Designing an antibody Fv against an Internalin G-like protein

An arginine in a surface loop marks this site on the Internalin G-like protein of Hathewaya histolytica, offering both a charged tip for a salt bridge and a long stem to lie against. The site continues across two strand tyrosines to a helical face.

Target sequence: MDWRYIENAKLKEFNFISKKIIDNDITVYTKMPNLEILQFPSNFYTTEQITWLVAKLPNVRGYALRPYIYFERKNGDEFASTLICGKRKPFIYHVDDKQKRRIQRCILKFNDLVDKYRNNPTIIPPT

Starting Fv, with heavy (VH) and light (VL) variable domains: VH: QVQLQQSGAELVKPGASVKISCKASGYTFTYFYINWVKQRPGKGLEWIGQINAGNGNTNYNGKFKGKATLTADKSSSTAYMQFSSLTSEDSAVYFCARADPLDPRYFDYWGQGTTLTVSS VL: DIQMTQTTSSLSASLGDRVSISCRASQDVVAILNWYQQKPDGTVKLLIHYVRLRQSGVPSRFSGSGFGTDYSLTITNLEQEDIATYFCQQAYDKPFTFGAGTKLEIK

Structure prediction before any mutation:
Amino acid sequence: MDWRYIENAKLKEFNFISKKIIDNDITVYTKMPNLEILQFPSNFYTTEQITWLVAKLPNVRGYALRPYIYFERKNGDEFASTLICGKRKPFIYHVDDKQKRRIQRCILKFNDLVDKYRNNPTIIPPT
Amino acid sequence: QVQLQQSGAELVKPGASVKISCKASGYTFTYFYINWVKQRPGKGLEWIGQINAGNGNTNYNGKFKGKATLTADKSSSTAYMQFSSLTSEDSAVYFCARADPLDPRYFDYWGQGTTLTVSS
Amino acid sequence: DIQMTQTTSSLSASLGDRVSISCRASQDVVAILNWYQQKPDGTVKLLIHYVRLRQSGVPSRFSGSGFGTDYSLTITNLEQEDIATYFCQQAYDKPFTFGAGTKLEIK
Repeated sequence: MDWRYIENAKLKEFNFISKKIIDNDITVYTKMPNLEILQFPSNFYTTEQITWLVAKLPNVRGYALRPYIYFERKNGDEFASTLICGKRKPFIYHVDDKQKRRIQRCILKFNDLVDKYRNNPTIIPPT
Repeated sequence: QVQLQQSGAELVKPGASVKISCKASGYTFTYFYINWVKQRPGKGLEWIGQINAGNGNTNYNGKFKGKATLTADKSSSTAYMQFSSLTSEDSAVYFCARADPLDPRYFDYWGQGTTLTVSS
Repeated sequence: DIQMTQTTSSLSASLGDRVSISCRASQDVVAILNWYQQKPDGTVKLLIHYVRLRQSGVPSRFSGSGFGTDYSLTITNLEQEDIATYFCQQAYDKPFTFGAGTKLEIK
């Protein structure tokens, strides 16, 4: 799918599950004035791309538009778990303080990048 | 433009029931959770529970299970919290607060609060 | 339940000052830590979620930090409108729990 055809679309929600139909230009979403929800697989975009989207689209919601996805313990699971959002980012079980600190460092890096893009609006969008 | 407008103050007798409302505007009500929070002087804030306004599913703080009942009316975009068997310990300000199910770990908009007084 | 402790119940400072409000969790909350502001008229708004992410419209003089069990909210260049009570909240595990609040006064 070529996003340039839909730049002025009045879409409220945009979902996708396949990279093959997308040209990787994340700036297209900033040209959708009615966009409220943006959904994509948690490992589709890099951390830099996700944090840029979070900074530029403060009113857009999305399951992967955050540092991580937290999974509560259930059905007798011994540990909770966390999927760090971003391309090539890990899935981490909360087995000890070392893994919890690893998760926290990823969250703080994510937050630092969001601050960077918010404070420096002229930075070229990550590819 | 997101607004949660709560019903007015209530003065009730011990043992009675009360129903507090939270009317949403400026967004699609059925796409969000509504959380309820109790505030007593000196006790800070206590989370009571949440309701998915779209499907009616609830999750309660065990402390309030059996005491509070959360419901939602899609047609009026209004969430409700009902208390039964009121005691003086239920005297507090009660807030409704919105959470996005896609990122539900913080409450982005709050109602103005409803003061409940249970008279001795 | 996870207990959230704000040891300072009230704090007095001057206009233009820098203040920090501390919040401690009884266990690691893995940066699922939020800050809320309650104005004197009772209205509540979210300031910061996930330790450091400011909500839209929140001035940059508000910042959050922390790791593990220890978190803080820092306000620089204090203004009259910052008179409020500040609550931390963990949402790592249910029930979600709040600190008792820190009341900020401008002298």

All structures and binding outcomes here are computed, and none has been measured. Residues are numbered sequentially along each chain, not by an antibody scheme. Each trial is made from, and compared with, the best design so far, called the current lead.

1. Problem: What follows from VH Arg98Ile with VH Asp103Asn? Both sit in CDR-H3, where Arg98 has no steady target contact and Asp103 forms a salt bridge with target Arg66. Solution: Predicted binding is weaker, and the starting design stays the current lead. The variant cannot be placed reliably, so its contacts are unknown. A neutral amide cannot keep a salt bridge, but either change could be responsible.

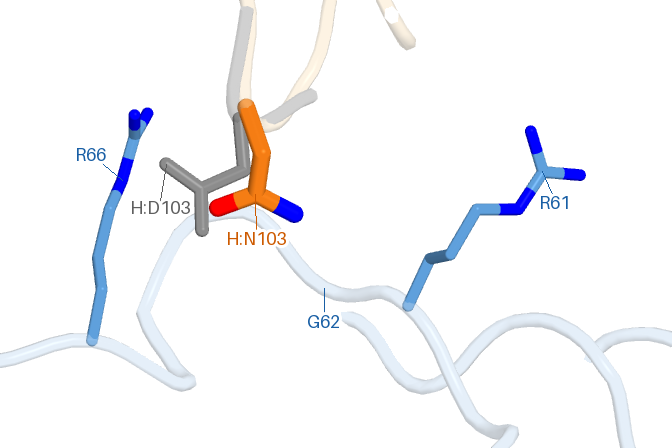
VH Asp103Asn near target Arg61, Gly62 and Arg66, with the old side chain gray, the new one orange and target residues blue. Here and below, any dashes link polar atoms that lie close in one sampled model; the text counts only contacts that most of the models share.

2. Problem: How does the Fv fare with VL Asp28Ser and VL Tyr92His? Asp28, in CDR-L1, touches target Lys100 and hydrogen-bonds to Gln104, close to the like charge of Asp97. Tyr92, in CDR-L3, rests against target Tyr70 and His94, with a backbone hydrogen bond to the former and a hydrogen bond to the latter. Solution: The predicted loss is large, and neither change is kept. No dependable structure emerges. Any relief of charge repulsion may be outweighed by the shorter reach of the new side chains.

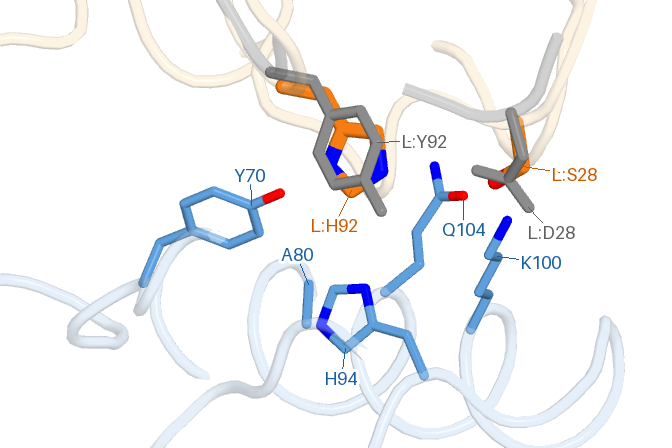
VL Tyr92His and Asp28Ser with target Tyr70, His94, Lys100 and Gln104.

3. Problem: What happens when VH Arg98Tyr accompanies VL Arg52Lys? VH Arg98 has no lasting target partner, while VL Arg52, in CDR-L2, lies against target Leu108 and Asn111 and forms a salt bridge with Asp112. Solution: By the model, this Fv is far less likely to bind, so the current lead stands. Its position on the target is uncertain. Lysine retains the positive charge, so the cause may be its different shape, the VH change or both.

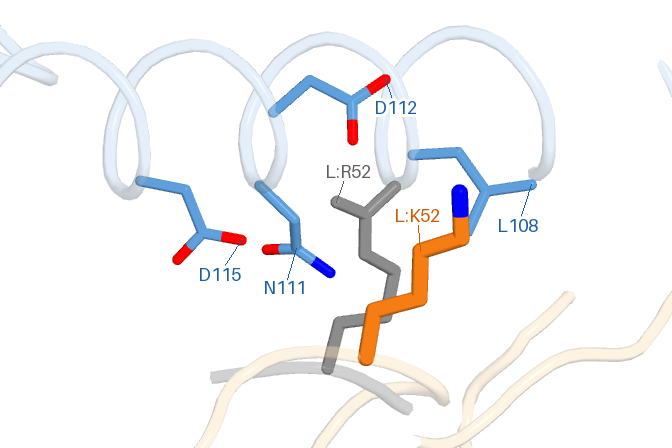
VL Arg52Lys beside target Leu108, Asn111, Asp112 and Asp115.

4. Problem: What do VL Val51Met and VL Tyr92Asn do together? Val51, in CDR-L2, makes no consistent target contact, whereas Tyr92 engages target Tyr70 and His94. Solution: Predicted binding is much weaker, and the pair is dropped. There is no trustworthy complex to inspect. A small amide probably covers less surface than the ring, although the longer methionine could also disturb its own loop.

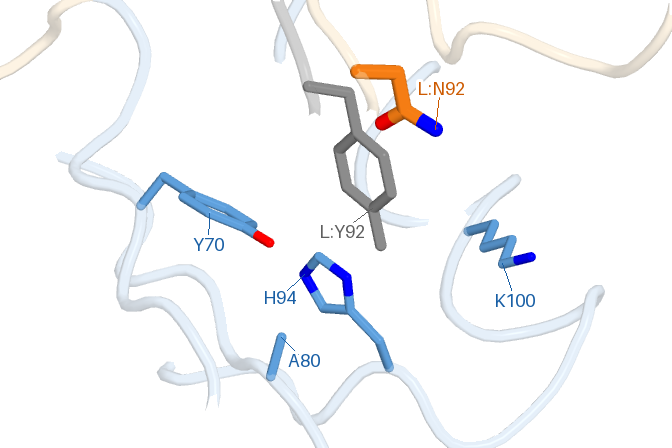
VL Tyr92Asn with target Tyr70, Ala80, His94 and Lys100.

5. Problem: What is the effect of VH Leu102Asp plus VL Leu53Tyr? Leu102, in CDR-H3, sits against target Arg61 and Gly62, and Leu53, in CDR-L2, against target Asn111 and Val114. Solution: The modelled interface deteriorates sharply, leaving the current lead in place. The model settles on no clear arrangement. Aspartate might seem a natural partner for arginine, but it removes nonpolar surface, and tyrosine may crowd the target helix.

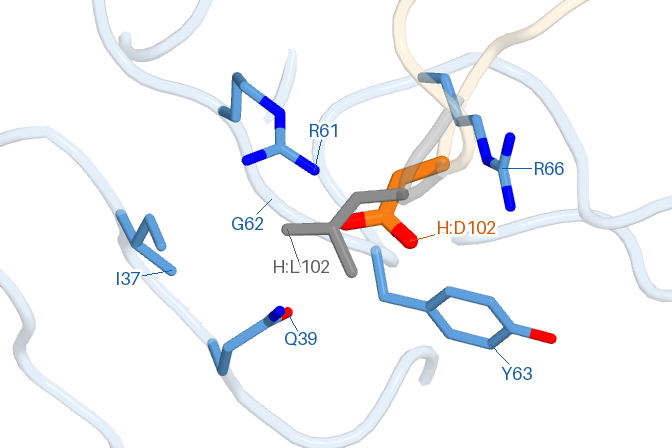
VH Leu102Asp among target Ile37, Gln39, Arg61, Gly62 and Tyr63.

6. Problem: What does VH Leu102Gly do alone, removing the side chain that meets target Arg61 and Gly62? Solution: It brings a large predicted loss and is discarded. The new contacts cannot be read with confidence, but the effect belongs to this position. The target loop probably needs a substantial side chain against it, and glycine may also loosen CDR-H3.

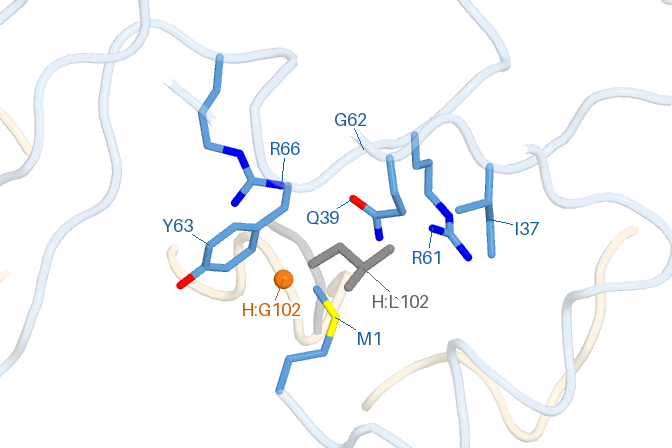
VH Leu102Gly with target Ile37, Gln39, Arg61, Gly62 and Tyr63.

7. Problem: How do VH Asp103Lys and VL Tyr92Leu affect the design? The aspartate pairs with target Arg66, and the tyrosine contacts target Tyr70 and His94. Solution: The model rates binding far less likely, and both are set aside. Without a credible bound structure, the reasons are conjecture: lysine may repel target Arg66, and leucine offers neither a flat ring nor a hydroxyl.

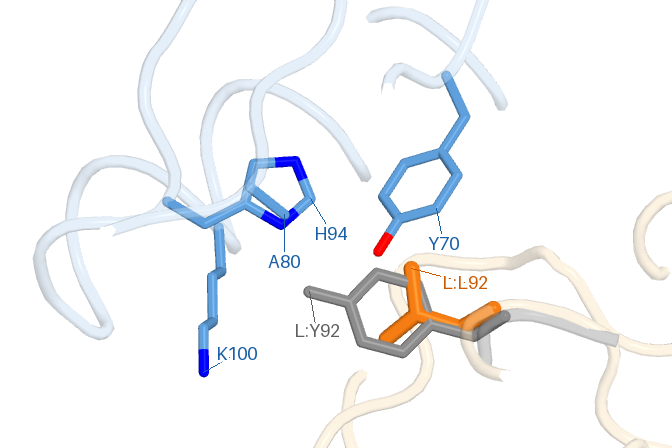
VL Tyr92Leu near target Tyr70, Ala80, His94 and Lys100.

8. Problem: What comes of VH Arg105Lys with VL Val30Lys? Arg105, in CDR-H3, leans on target Tyr70 and forms a salt bridge with Glu72. Val30, in CDR-L1, nestles among target His94, Lys100 and Ile103. Solution: A large predicted loss leaves the current lead unchanged. How the variant would sit is unresolved. Lysine at VL 30 may be too long and too positive beside target Lys100, while at VH 105 it lacks arginine's flat tip.

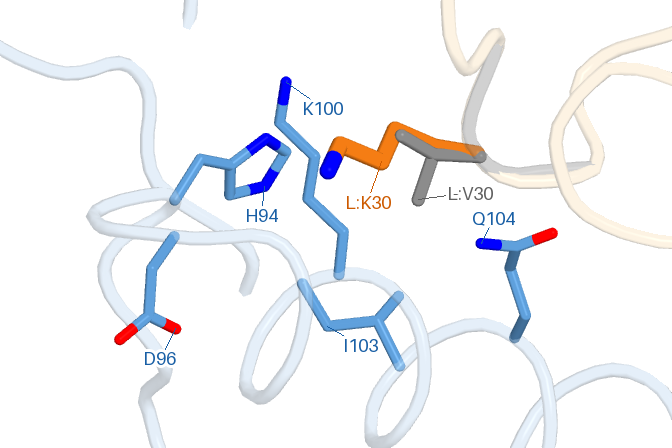
VL Val30Lys, overlaid on the current lead's pose, with target His94, Asp96, Lys100, Ile103 and Gln104.

9. Problem: What does VL Tyr92Asn do by itself, replacing the ring that lies against target Tyr70 and His94? Solution: Predicted binding is far weaker, so tyrosine stays. No reliable contacts are available, but this change suffices for a loss like that in trial 4. Histidine and leucine also appear in losing pairs, which suggests that this spot favors a large aromatic ring with a hydroxyl.

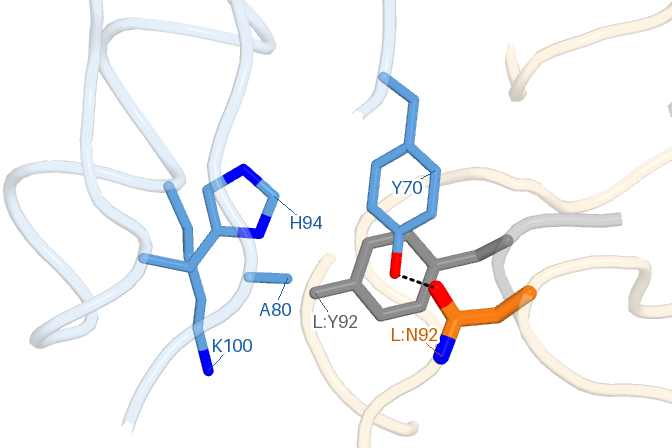
VL Tyr92Asn beside target Tyr70, Ala80, His94 and Lys100.

10. Problem: What results from VH Arg98Gln alone, at a position with no steady hold on the target? Solution: The modelled interface deteriorates, and arginine is retained. The variant's placement is doubtful, and direct contacts do not explain the result. Arg98 may support the shape of CDR-H3 from its base, which would also fit trials 1 and 3.

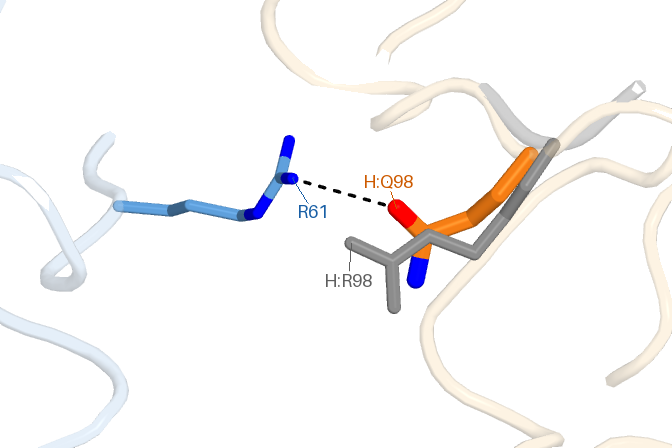
VH Arg98Gln shown with target Arg61.

11. Problem: How does VH Leu102Phe fare, putting an aromatic ring where leucine touches target Arg61 and Gly62? Solution: Predicted binding is stronger, and this variant becomes the current lead. Phenylalanine keeps those contacts, reaches target Ile37, Gln39 and Tyr63, and makes a backbone hydrogen bond to Arg66. The broad nonpolar ring probably fills space that leucine only partly occupies, consistent with the losses seen with glycine and with the pair containing aspartate.

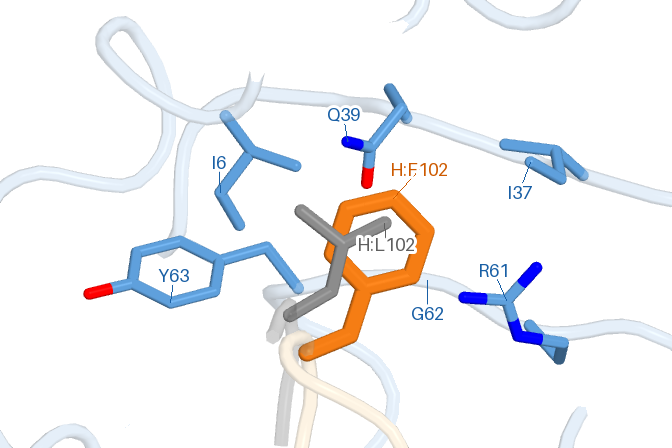
VH Leu102Phe among target Ile37, Gln39, Arg61, Gly62 and Tyr63.

12. Problem: What follows from VH Tyr31Ala with VH Asp103Gly? Tyr31, in CDR-H1, only grazes target Arg61, while Asp103 holds its salt bridge with target Arg66. Solution: The predicted loss is large, and neither change is carried forward. Ala31 still just brushes target Arg61, but Gly103 loses the salt bridge and hardly reaches Arg66. VH Phe102 also loses contact with target Gly62. The missing charge pair is a plausible cause, though the changes are not tested separately.

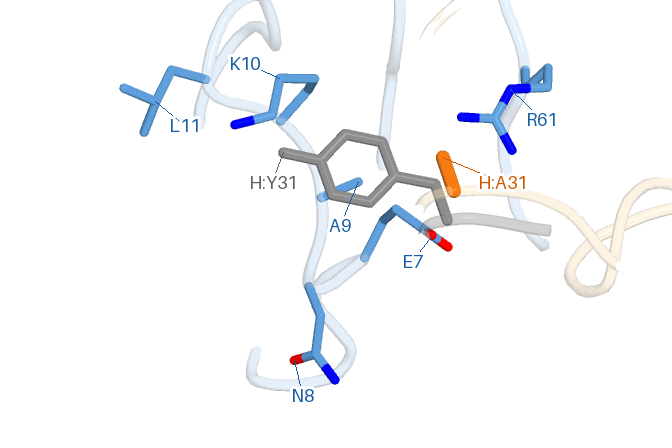
VH Tyr31Ala with target Glu7, Asn8, Lys10, Leu11 and Arg61.

13. Problem: What do VH Asn57Asp and VL Arg52Asn do together? Asn57, in CDR-H2, has no regular target contact. In the current lead, VL Arg52 touches target Leu108 and forms a salt bridge with Asp112. Solution: The modelled interface improves, and both changes join VH Phe102 in the current lead. VH Asp57 still has no steady partner, while VL Asn52 hydrogen-bonds to target Asn111 and Asp112. A short amide may fit this helix better than a long, charged arginine or lysine, although an indirect effect of the VH change remains possible.

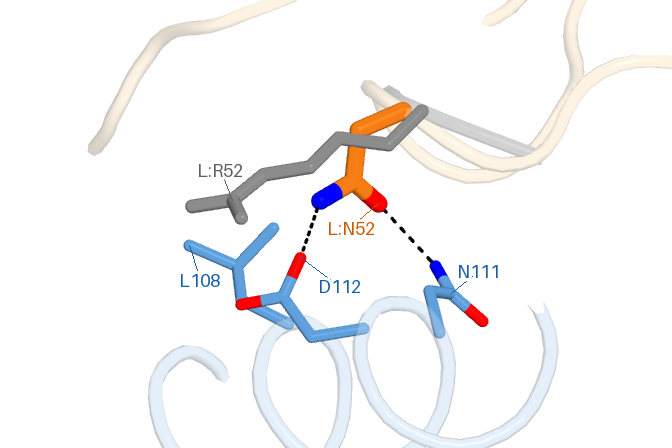
VL Arg52Asn beside target Leu108, Asn111 and Asp112.

14. Problem: What is the effect of VH Pro101Lys with VL Leu53Ala? Pro101, in CDR-H3, skims target Arg61, and VL Leu53 rests on target Asn111 and Val114. Solution: The pair gives a predicted gain and enters the current lead. Lys101 has no steady target contact, and Ala53 keeps only target Asn111. Elsewhere, VH Tyr31 settles against target Arg61, VL Ile32 meets target Tyr70, and VL Asn52 hydrogen-bonds to the backbone of target Leu108. Removing a rigid proline or trimming leucine may let the loops seat more closely, but neither change can take sole credit.

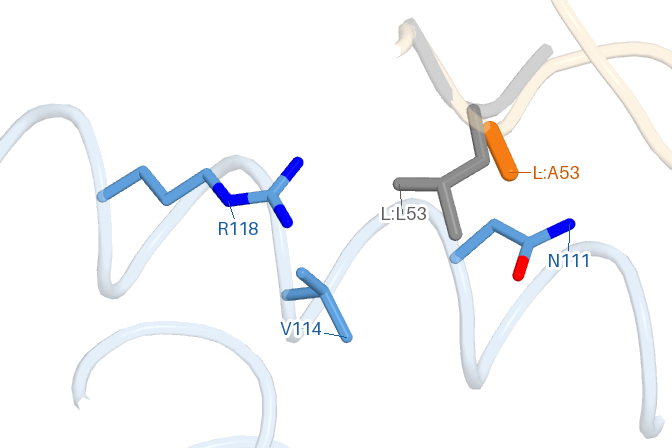
VL Leu53Ala near target Asn111, Val114 and Arg118.

The best design overall comes from trial 14, with predicted binding much stronger than at the start and a confidently modelled interface. It carries VH Asn57Asp, Pro101Lys and Leu102Phe, together with VL Arg52Asn and Leu53Ala.

Final sequences: VH: QVQLQQSGAELVKPGASVKISCKASGYTFTYFYINWVKQRPGKGLEWIGQINAGNGDTNYNGKFKGKATLTADKSSSTAYMQFSSLTSEDSAVYFCARADKFDPRYFDYWGQGTTLTVSS VL: DIQMTQTTSSLSASLGDRVSISCRASQDVVAILNWYQQKPDGTVKLLIHYVNARQSGVPSRFSGSGFGTDYSLTITNLEQEDIATYFCQQAYDKPFTFGAGTKLEIK

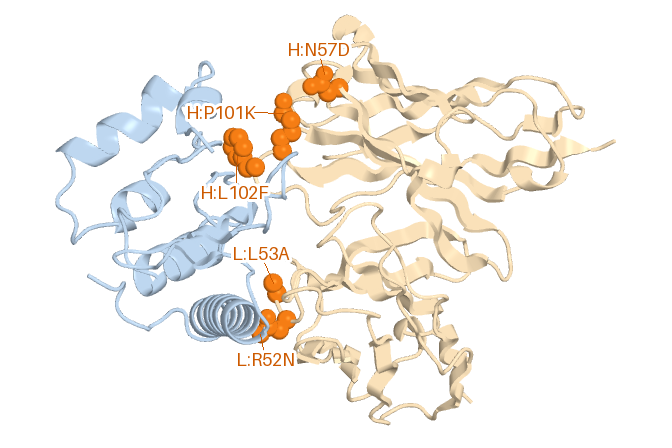
The whole final complex, with the target pale blue, the binder pale orange and side chains that differ from the start as orange spheres.

At the target loop around Arg61, the predictions favor a large nonpolar ring flanked by acids. VH Phe102 is the only change shown to help by itself. Beside it, VH Asp100 and Asp103 pair with target Arg61 and Arg66 respectively, and VH Tyr31 and Phe32 also lie against Arg61. Around target Tyr70, the predictions favor keeping VL Tyr92, supported by VL Ile32 and by VH Arg105, which pairs with target Glu72.

Along the helical face, the favored design uses mostly compact side chains: nonpolar VL Val30, Ala31 and Ala53, with VL Asn52 hydrogen-bonding to target Asn111 and Asp112. VL Arg54 pairs with target Asp115, and the framework residue VL Phe67 covers more of the helix, though neither is varied here.

The clearest things to avoid, by the model, are stripping the side chain from VH 102, exchanging VL Tyr92 for a small amide, and replacing VH Arg98 merely because it lacks target contacts. With less certainty, since the evidence comes from paired changes, the predictions also disfavor removing the acid at VH 103, adding bulk at VL 53, and placing lysine at VL 30 or VH 105.